# Tuning a nanobody against a GntR-family regulator

The target is a bacterial transcriptional regulator of the GntR family, encoded in a cluster with a beta-lactamase. The sequence used here may be just one domain of the protein. The nanobody (VHH) site spans helices and neighboring loops, where hydrophobic side chains lie among charged ones.

Target sequence: MRPAYMRIRDQIKNEIDQEIWKIGERLPSERDLSETFQVSRMTLRQAISLLVEDGVLERRVGSGTFVASTRVQEK

Starting nanobody: QVQLVESGGGLVQAGGSLRLSCAASGRTSGLNAMGWYRQAPGKQRELVAAIIKLVGPVYGDFVKGRFTISRGNAKNTVYLQMNSLSVEDTAVYYCAAKRMGESFNSSIDVDDMDYWGQGTQVTVSS

Co-folded model of the target and the binder:
């Protein structure tokens, strides 16, 4: 059984890899994501942070979290 | 403003297969879900299948594994592969899409969909 944050990280990454989320598209707020996945804000934030560290997502202060353009090269 | 165009409908014999396509154009960034609904004469429009961001595919109970929804590569296109068709599948099939509003949610009830195509007729003959 995998930790919830890993499951969430993998699900988001898979959708980005499949281009379901377009480059530069804004993700829902952390509040909405935590409600969607039925996890705490802390757990959701952990998953997002891993994706930011891997360059899959980027945070823009005051604007939210976005699909990073530098990850498109894997396709 | 999003336009949805269905294709792939037609006449097919029972037991046969069809593949429907729906292409979205316009302001397609921010679409949260896309999917297929159908309406037979005298019946209410009902969910066939939808793909919801972060949730994945969802199917109506009557599908029972016969249909598969999928996305096209890097395009705002969804496909519905329909196998093992029966006369009960005869209906107009509509593509629909939902935009992420002020807050994200995964509801895909008929009343929650923001955009509709014109529909494509699927007729299954015995």
């Amino acid at each position: 059984m995998r930790p919830a944050y890993m499951r969430i990280r993998d699900q988001i990454k898979n959708e980005i890899d499949q281009e379901i989320w377009k480059i530069g598209e804004r993700l829902p707020s952390e509040r909405d994501l935590s409600e969607t996945f039925q996890v705490s804000r802390m757990t959701l934030r952990q998953a997002i942070s891993l994706l930011v560290e891997d360059g899959v997502l980027e945070r823009r202060v005051g604007s939210g979290t976005f699909v990073a353009s530098t990850r498109v090269q894997e396709k | 403003q999003v336009q949805l165009v269905e294709s792939g409908g037609g006449l097919v014999q029972a037991g046969g297969s069809l593949r429907l396509s729906c292409a979205a154009s316009g302001r397609t960034s921010g679409l949260n879900a896309m999917g297929w609904y159908r309406q037979a004469p005298g019946k209410q429009r009902e969910l066939v299948a939808a793909i919801i961001k972060l949730v994945g595919p969802v199917y109506g109970d009557f599908v029972k594994g016969r249909f598969t929804i999928s996305r096209g590569n890097a395009k705002n296109t969804v496909y519905l592969q329909m196998n093992s068709l029966s006369v009960e599948d005869t209906a107009v099939y509509y593509c629909a899409a939902k935009r992420m509003g002020e807050s994200f949610n995964s509801s895909i009830d008929v009343d929650d969909m923001d955009y509709w195509g014109q529909g494509t007729q699927v007729t299954v003959s015995s």

Every structure and binding outcome here comes from computation, and none from measurement. Residues are numbered sequentially along each chain, without an antibody numbering scheme.

In the starting nanobody's CDR2 loop, Leu54 rests against the target's Trp21, Pro28 and Phe37 and makes backbone hydrogen bonds to Gln11 and Glu15. Its neighbor Lys53 lies along target Ile20 and Trp21 and forms a salt bridge with Glu25. From CDR3, Met100 meets target Pro28, while Phe104 covers target Pro28, Asp32 and Thr36, with a backbone hydrogen bond to Asp32. Gly30 in CDR1 makes a backbone hydrogen bond to target Glu25, and the framework residues Arg71 and Asn76 reach target Ile20 and Lys22, respectively.

Each step is compared with the parent, the best design so far. Substitutions carry forward only when the variant beats it.

## Step 1: G30A + K53T + V55T

G30A + K53T + V55T is predicted to weaken binding sharply. The variant has no reliable pose, so explanations rest on the parent's contacts. Threonine at binder position 53 has neither lysine's reach across target Ile20 and Trp21 nor its charge for Glu25. Alanine could also disturb the backbone hydrogen bond from binder Gly30, but the individual effects cannot be separated.

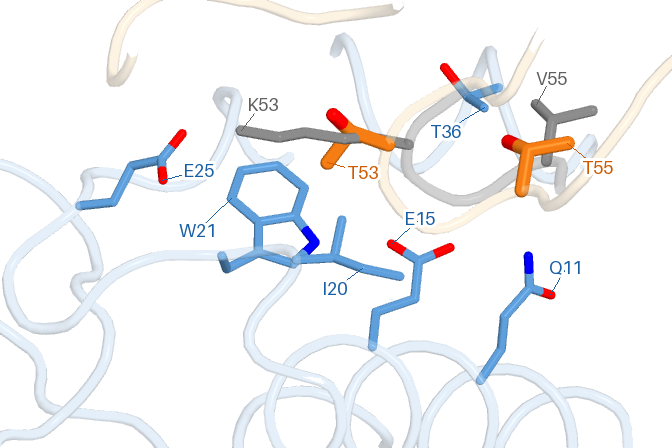
K53T and V55T, overlaid on the parent's pose near target Gln11, Ile20, Trp21, Glu25 and Thr36, with old side chains gray, new ones orange and target residues blue. Each close-up shows one of several predicted models, with close polar atoms joined by dashes; some don't hold up in repeat predictions, and the text doesn't count them.

## Step 2: N32Q + I52V + S103T

N32Q + I52V + S103T leaves predicted binding about the same. These are conservative changes at positions that hardly engage the target. Binder position 32 in CDR1 still makes no steady contact, the new Val52 in CDR2 only grazes target Glu15, and Thr103 in CDR3 brushes target Asp32 as serine does.

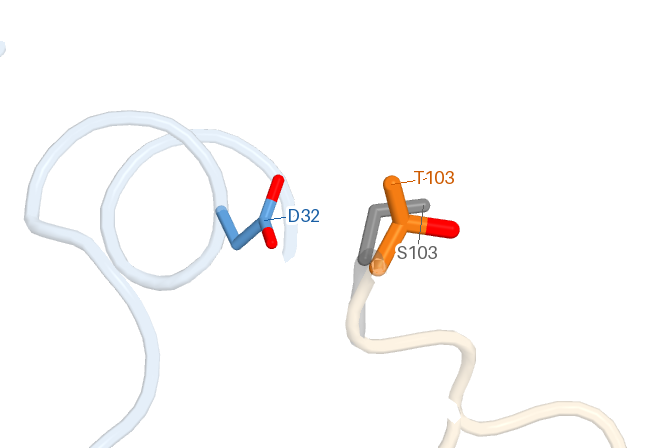
S103T beside target Asp32.

## Step 3: S103G

S103G comes out level with the parent in the prediction. Glycine, like serine, makes only glancing contact with target Asp32, suggesting that the serine hydroxyl contributes little.

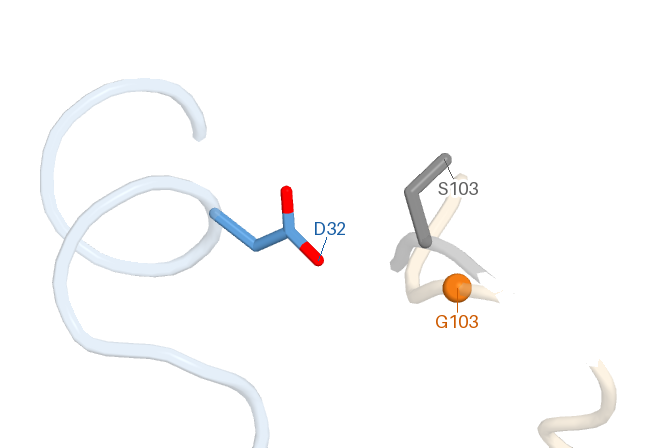
S103G with the target's Asp32.

## Step 4: L54Y + V55Y + F104H

With L54Y + V55Y + F104H, the nanobody comes out far behind in the prediction and cannot be placed with confidence. Tyrosine may be too bulky for the spot that binder Leu54 fills among target Trp21, Pro28 and Phe37. Histidine also offers target Pro28 a smaller, more polar ring than binder Phe104 does. The combined result cannot tell us how each substitution behaves alone.

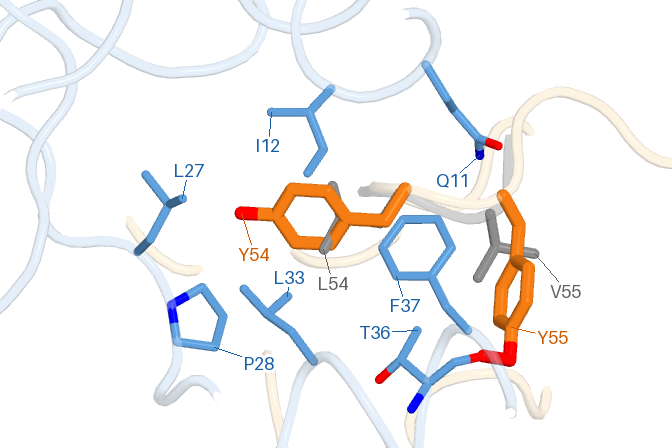
L54Y and V55Y among target residues including Gln11, Pro28, Thr36 and Phe37.

## Step 5: I52V + S103T + D111S

Predicted binding is essentially unchanged by I52V + S103T + D111S. Binder positions 52 and 111 have no lasting target contact before or after, and position 103 still just skims target Asp32. The interface has little to gain or lose here.

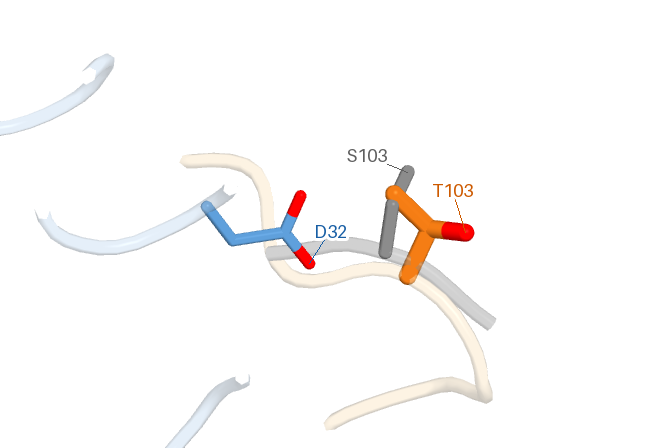
S103T next to target Asp32.

## Step 6: L54E + S103N + F104H

L54E + S103N + F104H is predicted to impair binding severely, and no dependable pose emerges. Replacing binder Leu54 with glutamate would put a negative charge against a hydrophobic patch, close to the target's own Glu15. That is a plausible penalty, although losing the phenyl ring of binder Phe104 may matter too.

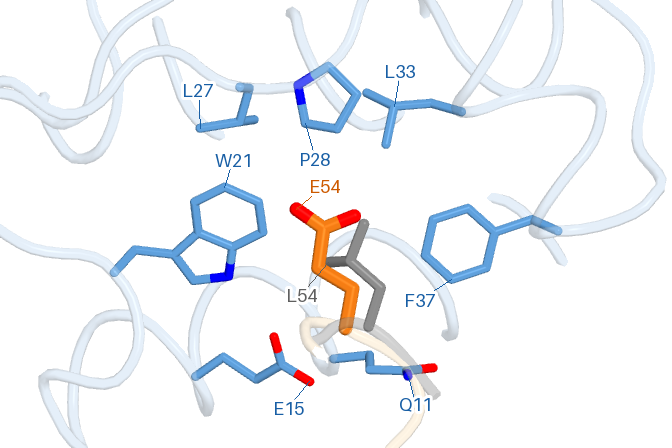
L54E overlaid on the parent's pose, near target Glu15, Trp21, Pro28 and Phe37.

## Step 7: S103R

S103R makes no appreciable difference to predicted binding, so it is not kept. Where serine only brushes target Asp32, arginine lies against it and forms salt bridges with Asp32 and Glu35. It also approaches the target's positively charged Arg31. Repulsion may offset the attraction, but the contacts alone do not settle why there is no gain.

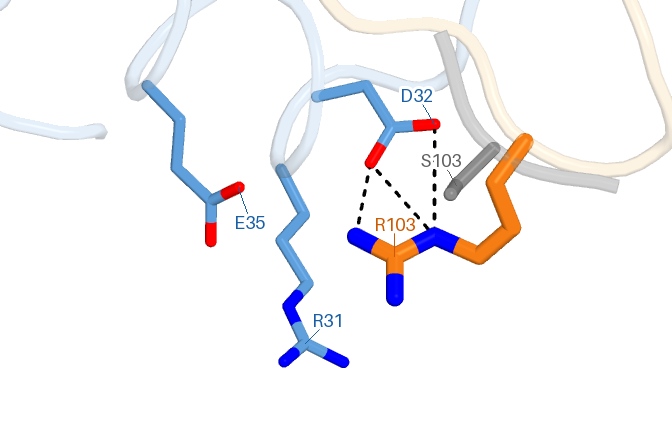
S103R with target Arg31, Asp32 and Glu35.

## Step 8: D111G

D111G ties with the parent in the prediction. Neither aspartate nor glycine at this CDR3 position contacts the target steadily, and the loop appears to tolerate both the lost charge and the extra flexibility.

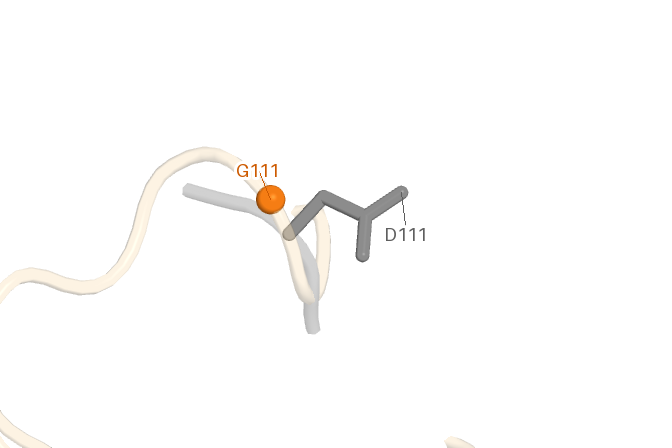
D111G, with no target residue near enough to be drawn.

## Step 9: T28E + L54Q + F104W

T28E + L54Q + F104W is predicted to weaken binding greatly, leaving the pose uncertain. In the parent, Thr28 of CDR1 only grazes target Lys22, so the other substitutions are likelier causes. Glutamine brings a polar amide to the hydrophobic seat of binder Leu54, and tryptophan may not fit where binder Phe104 meets target Pro28, Asp32 and Thr36.

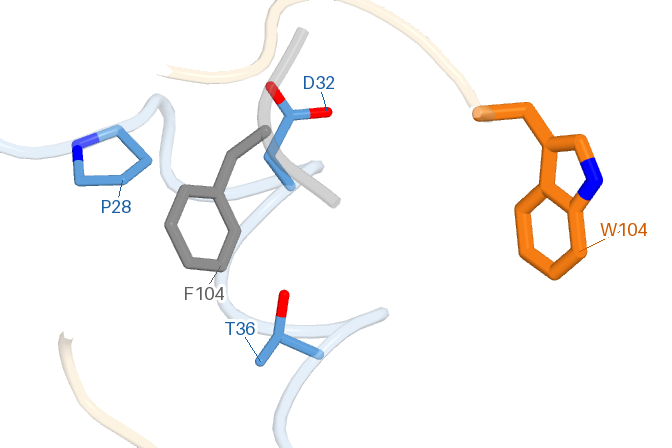
F104W overlaid on the parent's pose, beside target Pro28, Asp32 and Thr36.

## Step 10: G30S + M100A + F104Y

The variant G30S + M100A + F104Y comes out behind in the prediction, without a trustworthy pose. Alanine removes most of the binder side chain at 100 that rests on target Pro28, and tyrosine adds a hydroxyl to the ring packed nearby. Serine might also alter the CDR1 backbone that bonds to target Glu25. Any of these could contribute.

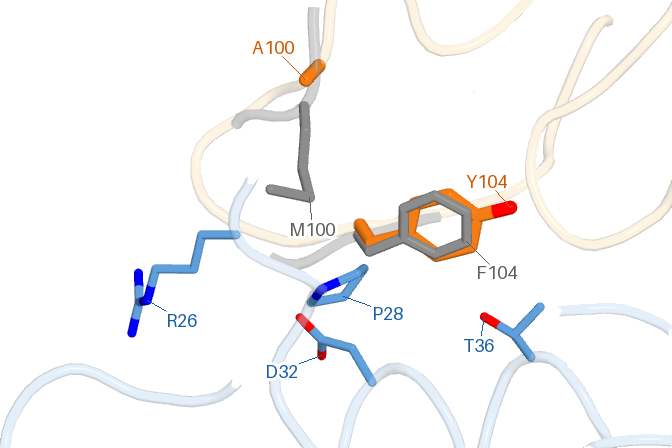
F104Y and M100A with target Arg26, Pro28, Asp32 and Thr36.

## Step 11: V55Y

V55Y is predicted to strengthen binding greatly, and the variant becomes the parent. Valine at this CDR2 position scarcely reaches target Gln11 and Thr36. Tyrosine lies against Thr36 and hydrogen-bonds to it, while the neighboring binder Leu54 gains packing against target Glu15.

Threonine has both a methyl and a hydroxyl, so a ring with a polar tip is a plausible match. The same substitution appears in step 4, where the loss now looks attributable to its companions or to the combination.

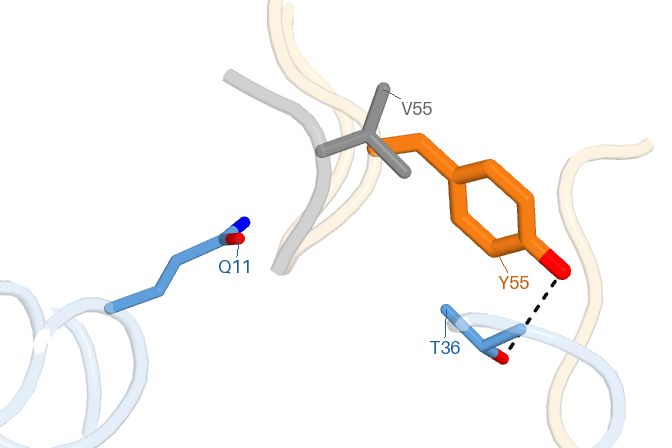
V55Y with target Gln11 and Thr36.

## Step 12: S103R + S107D + I108V

S103R + S107D + I108V is predicted to improve binding, and all three CDR3 substitutions carry forward. Binder Arg103 again replaces a faint contact with packing against target Asp32 and salt bridges to Asp32 and Glu35, close to Arg31. Binder positions 107 and 108 make no steady target contact in either design.

Arginine alone is neutral in step 7, so it cannot simply take the credit. Its value may depend on binder Tyr55, or the other substitutions may influence the loop's shape.

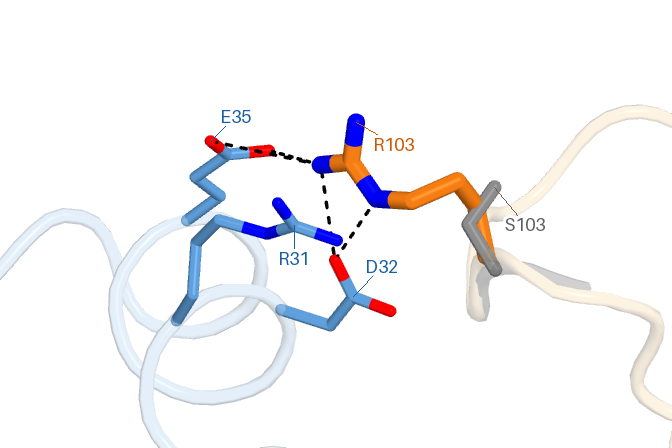
S103R beside the target's Arg31, Asp32 and Glu35.

## Step 13: S29Y + K53V + L54Y

S29Y + K53V + L54Y falls far behind in the prediction, and the nanobody adopts a different pose. The parent's Ser29 in CDR1 only skims target Lys22 and Glu25, but tyrosine there settles against target Trp21, Pro28, Leu33, Thr36 and Phe37.

Meanwhile, CDR2 loses the packing and salt bridge supplied by Lys53 and Leu54. Binder Val53 just grazes target Gln11, and binder Tyr54 hydrogen-bonds to that residue's backbone. The new contacts apparently do not make up for the old ones.

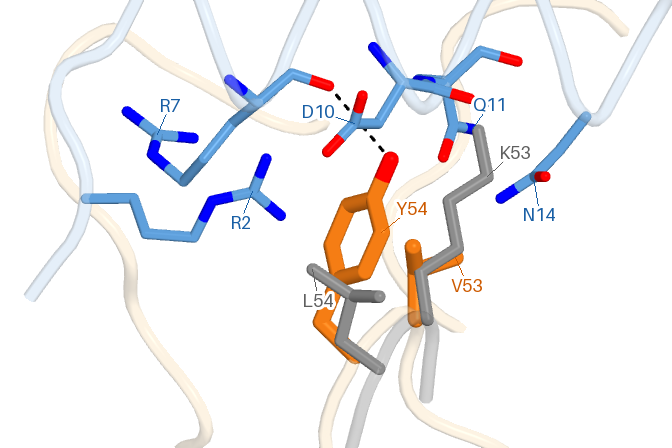
L54Y and K53V near target Arg7, Asp10, Gln11 and Asn14, with the parent overlaid on the variant's pose.

## Step 14: R103G

R103G is predicted to weaken binding. Glycine gives up the salt bridges to target Asp32 and Glu35 and retains only a light touch on Asp32. This single substitution suggests that arginine is useful in the current parent despite the nearby target Arg31, even though serine, glycine and arginine perform alike in the starting design.

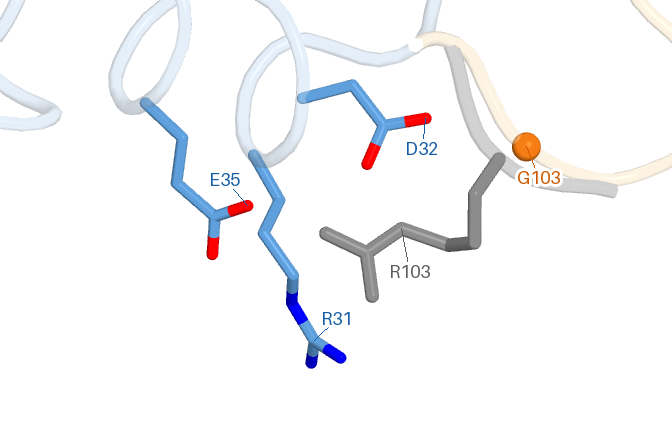
R103G with target Arg31, Asp32 and Glu35.

## Step 15: L54F + M100A + R103G

Together, L54F + M100A + R103G are predicted to impair binding heavily, with no clear pose. R103G is already costly alone, and M100A would remove packing against target Pro28. Phenylalanine keeps binder position 54 hydrophobic, but its flat ring may fit less well than leucine among target Ile12, Glu15, Trp21 and Phe37.

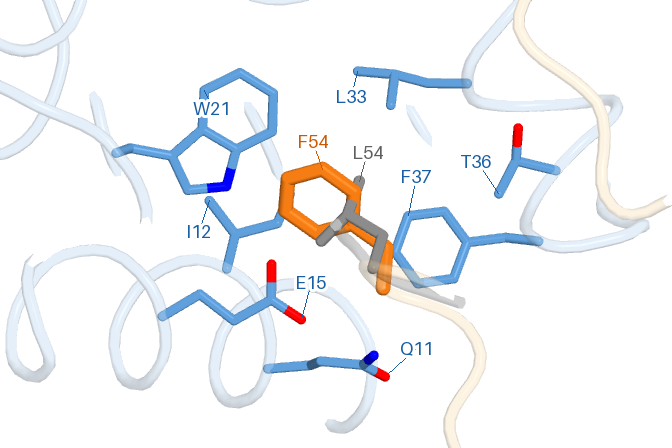
L54F among target residues including Ile12, Glu15, Trp21 and Phe37.

## Step 16: Y55H

Y55H comes out behind in the prediction. Histidine still rests against target Thr36, but the hydrogen bond is gone. Although histidine can form such bonds, its shorter side chain probably cannot place a polar atom where tyrosine does.

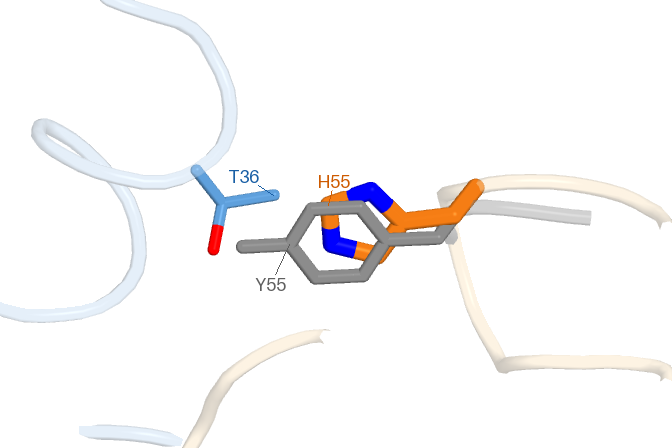
Y55H beside target Thr36.

## Step 17: Y55V

The reversion Y55V is predicted to weaken binding sharply. Valine loses both the hydrogen bond and the close packing with target Thr36, and binder Leu54 no longer packs against target Glu15. This mirrors step 11. The loss is larger than with histidine, suggesting that both the ring and its hydrogen bond count.

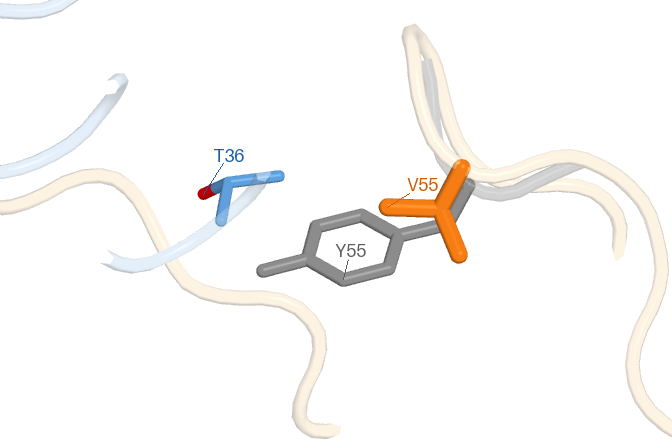
Y55V beside target Thr36.

## Step 18: L54K + R103F + F104L

L54K + R103F + F104L ends up far behind in the prediction, with its placement unresolved. Lysine would bring a charge into the hydrophobic patch around target Trp21 and Phe37. Phenylalanine at binder position 103 cannot form salt bridges, and leucine at 104 offers less surface to target Pro28 and Thr36. Their shares of the loss are unknown.

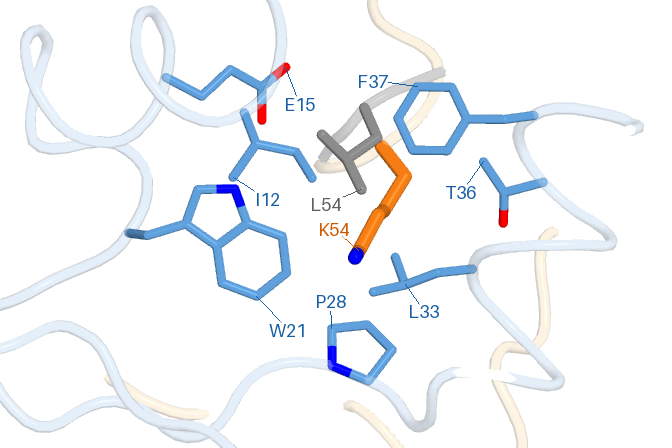
L54K overlaid on the parent's pose, near target Ile12, Glu15, Trp21 and Phe37.

## Step 19: Y55V + M100R + D107S

Y55V + M100R + D107S is predicted to impair binding greatly. Binder Arg100 keeps methionine's contact with target Pro28, adds packing against Leu27, and hydrogen-bonds to the target backbone at Arg26 and Leu27. Binder position 107 still has no steady contact.

However, binder Val55 only grazes target Glu15 and Thr36, and binder Leu54 again loses its packing against Glu15. Y55V alone causes a large loss and could account for this one, which leaves the value of M100R open.

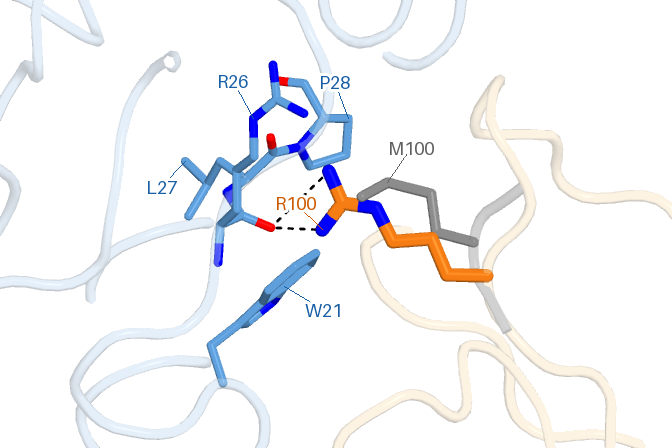
M100R with target Trp21, Arg26, Leu27 and Pro28.

## The best design

The best design is the one from step 12, carrying V55Y + S103R + S107D + I108V. It comes out far ahead of the starting nanobody in the prediction, and its interface is modelled with moderate confidence.

Final nanobody: QVQLVESGGGLVQAGGSLRLSCAASGRTSGLNAMGWYRQAPGKQRELVAAIIKLYGPVYGDFVKGRFTISRGNAKNTVYLQMNSLSVEDTAVYYCAAKRMGERFNSDVDVDDMDYWGQGTQVTVSS

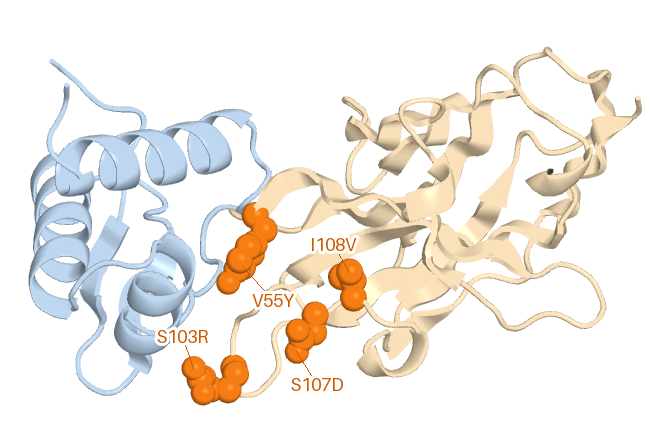
The whole final complex, with the target pale blue, the nanobody pale orange and the side chains that differ from the start shown as orange spheres.

## What this target wants from a binder

The predictions most clearly favor tyrosine at binder position 55, where it both packs against and hydrogen-bonds to target Thr36. Histidine falls short, and valine much more so. They also favor arginine at binder position 103, facing target Asp32 and Glu35, though that benefit appears only alongside the other retained substitutions.

The rest of the modelled interface relies on binder Leu54 against target Ile12, Trp21 and Phe37, a long, positive Lys53 reaching target Glu25, and hydrophobic Met100 and Phe104 over target Pro28. Framework Arg71 and Asn76 add contacts at the target's loop. Binder positions 32, 52 and 111 tolerate the substitutions tried but gain nothing from them.

The predictions argue against shortening binder residues 53 or 100, replacing Phe104, or putting charged, polar or aromatic side chains at 54. Those substitutions appear only in combinations, so the individual warnings are less certain. Overall, the favored binder keeps its fit to the hydrophobic patch and extends it with side chains long enough to reach the polar residues on the adjoining helix.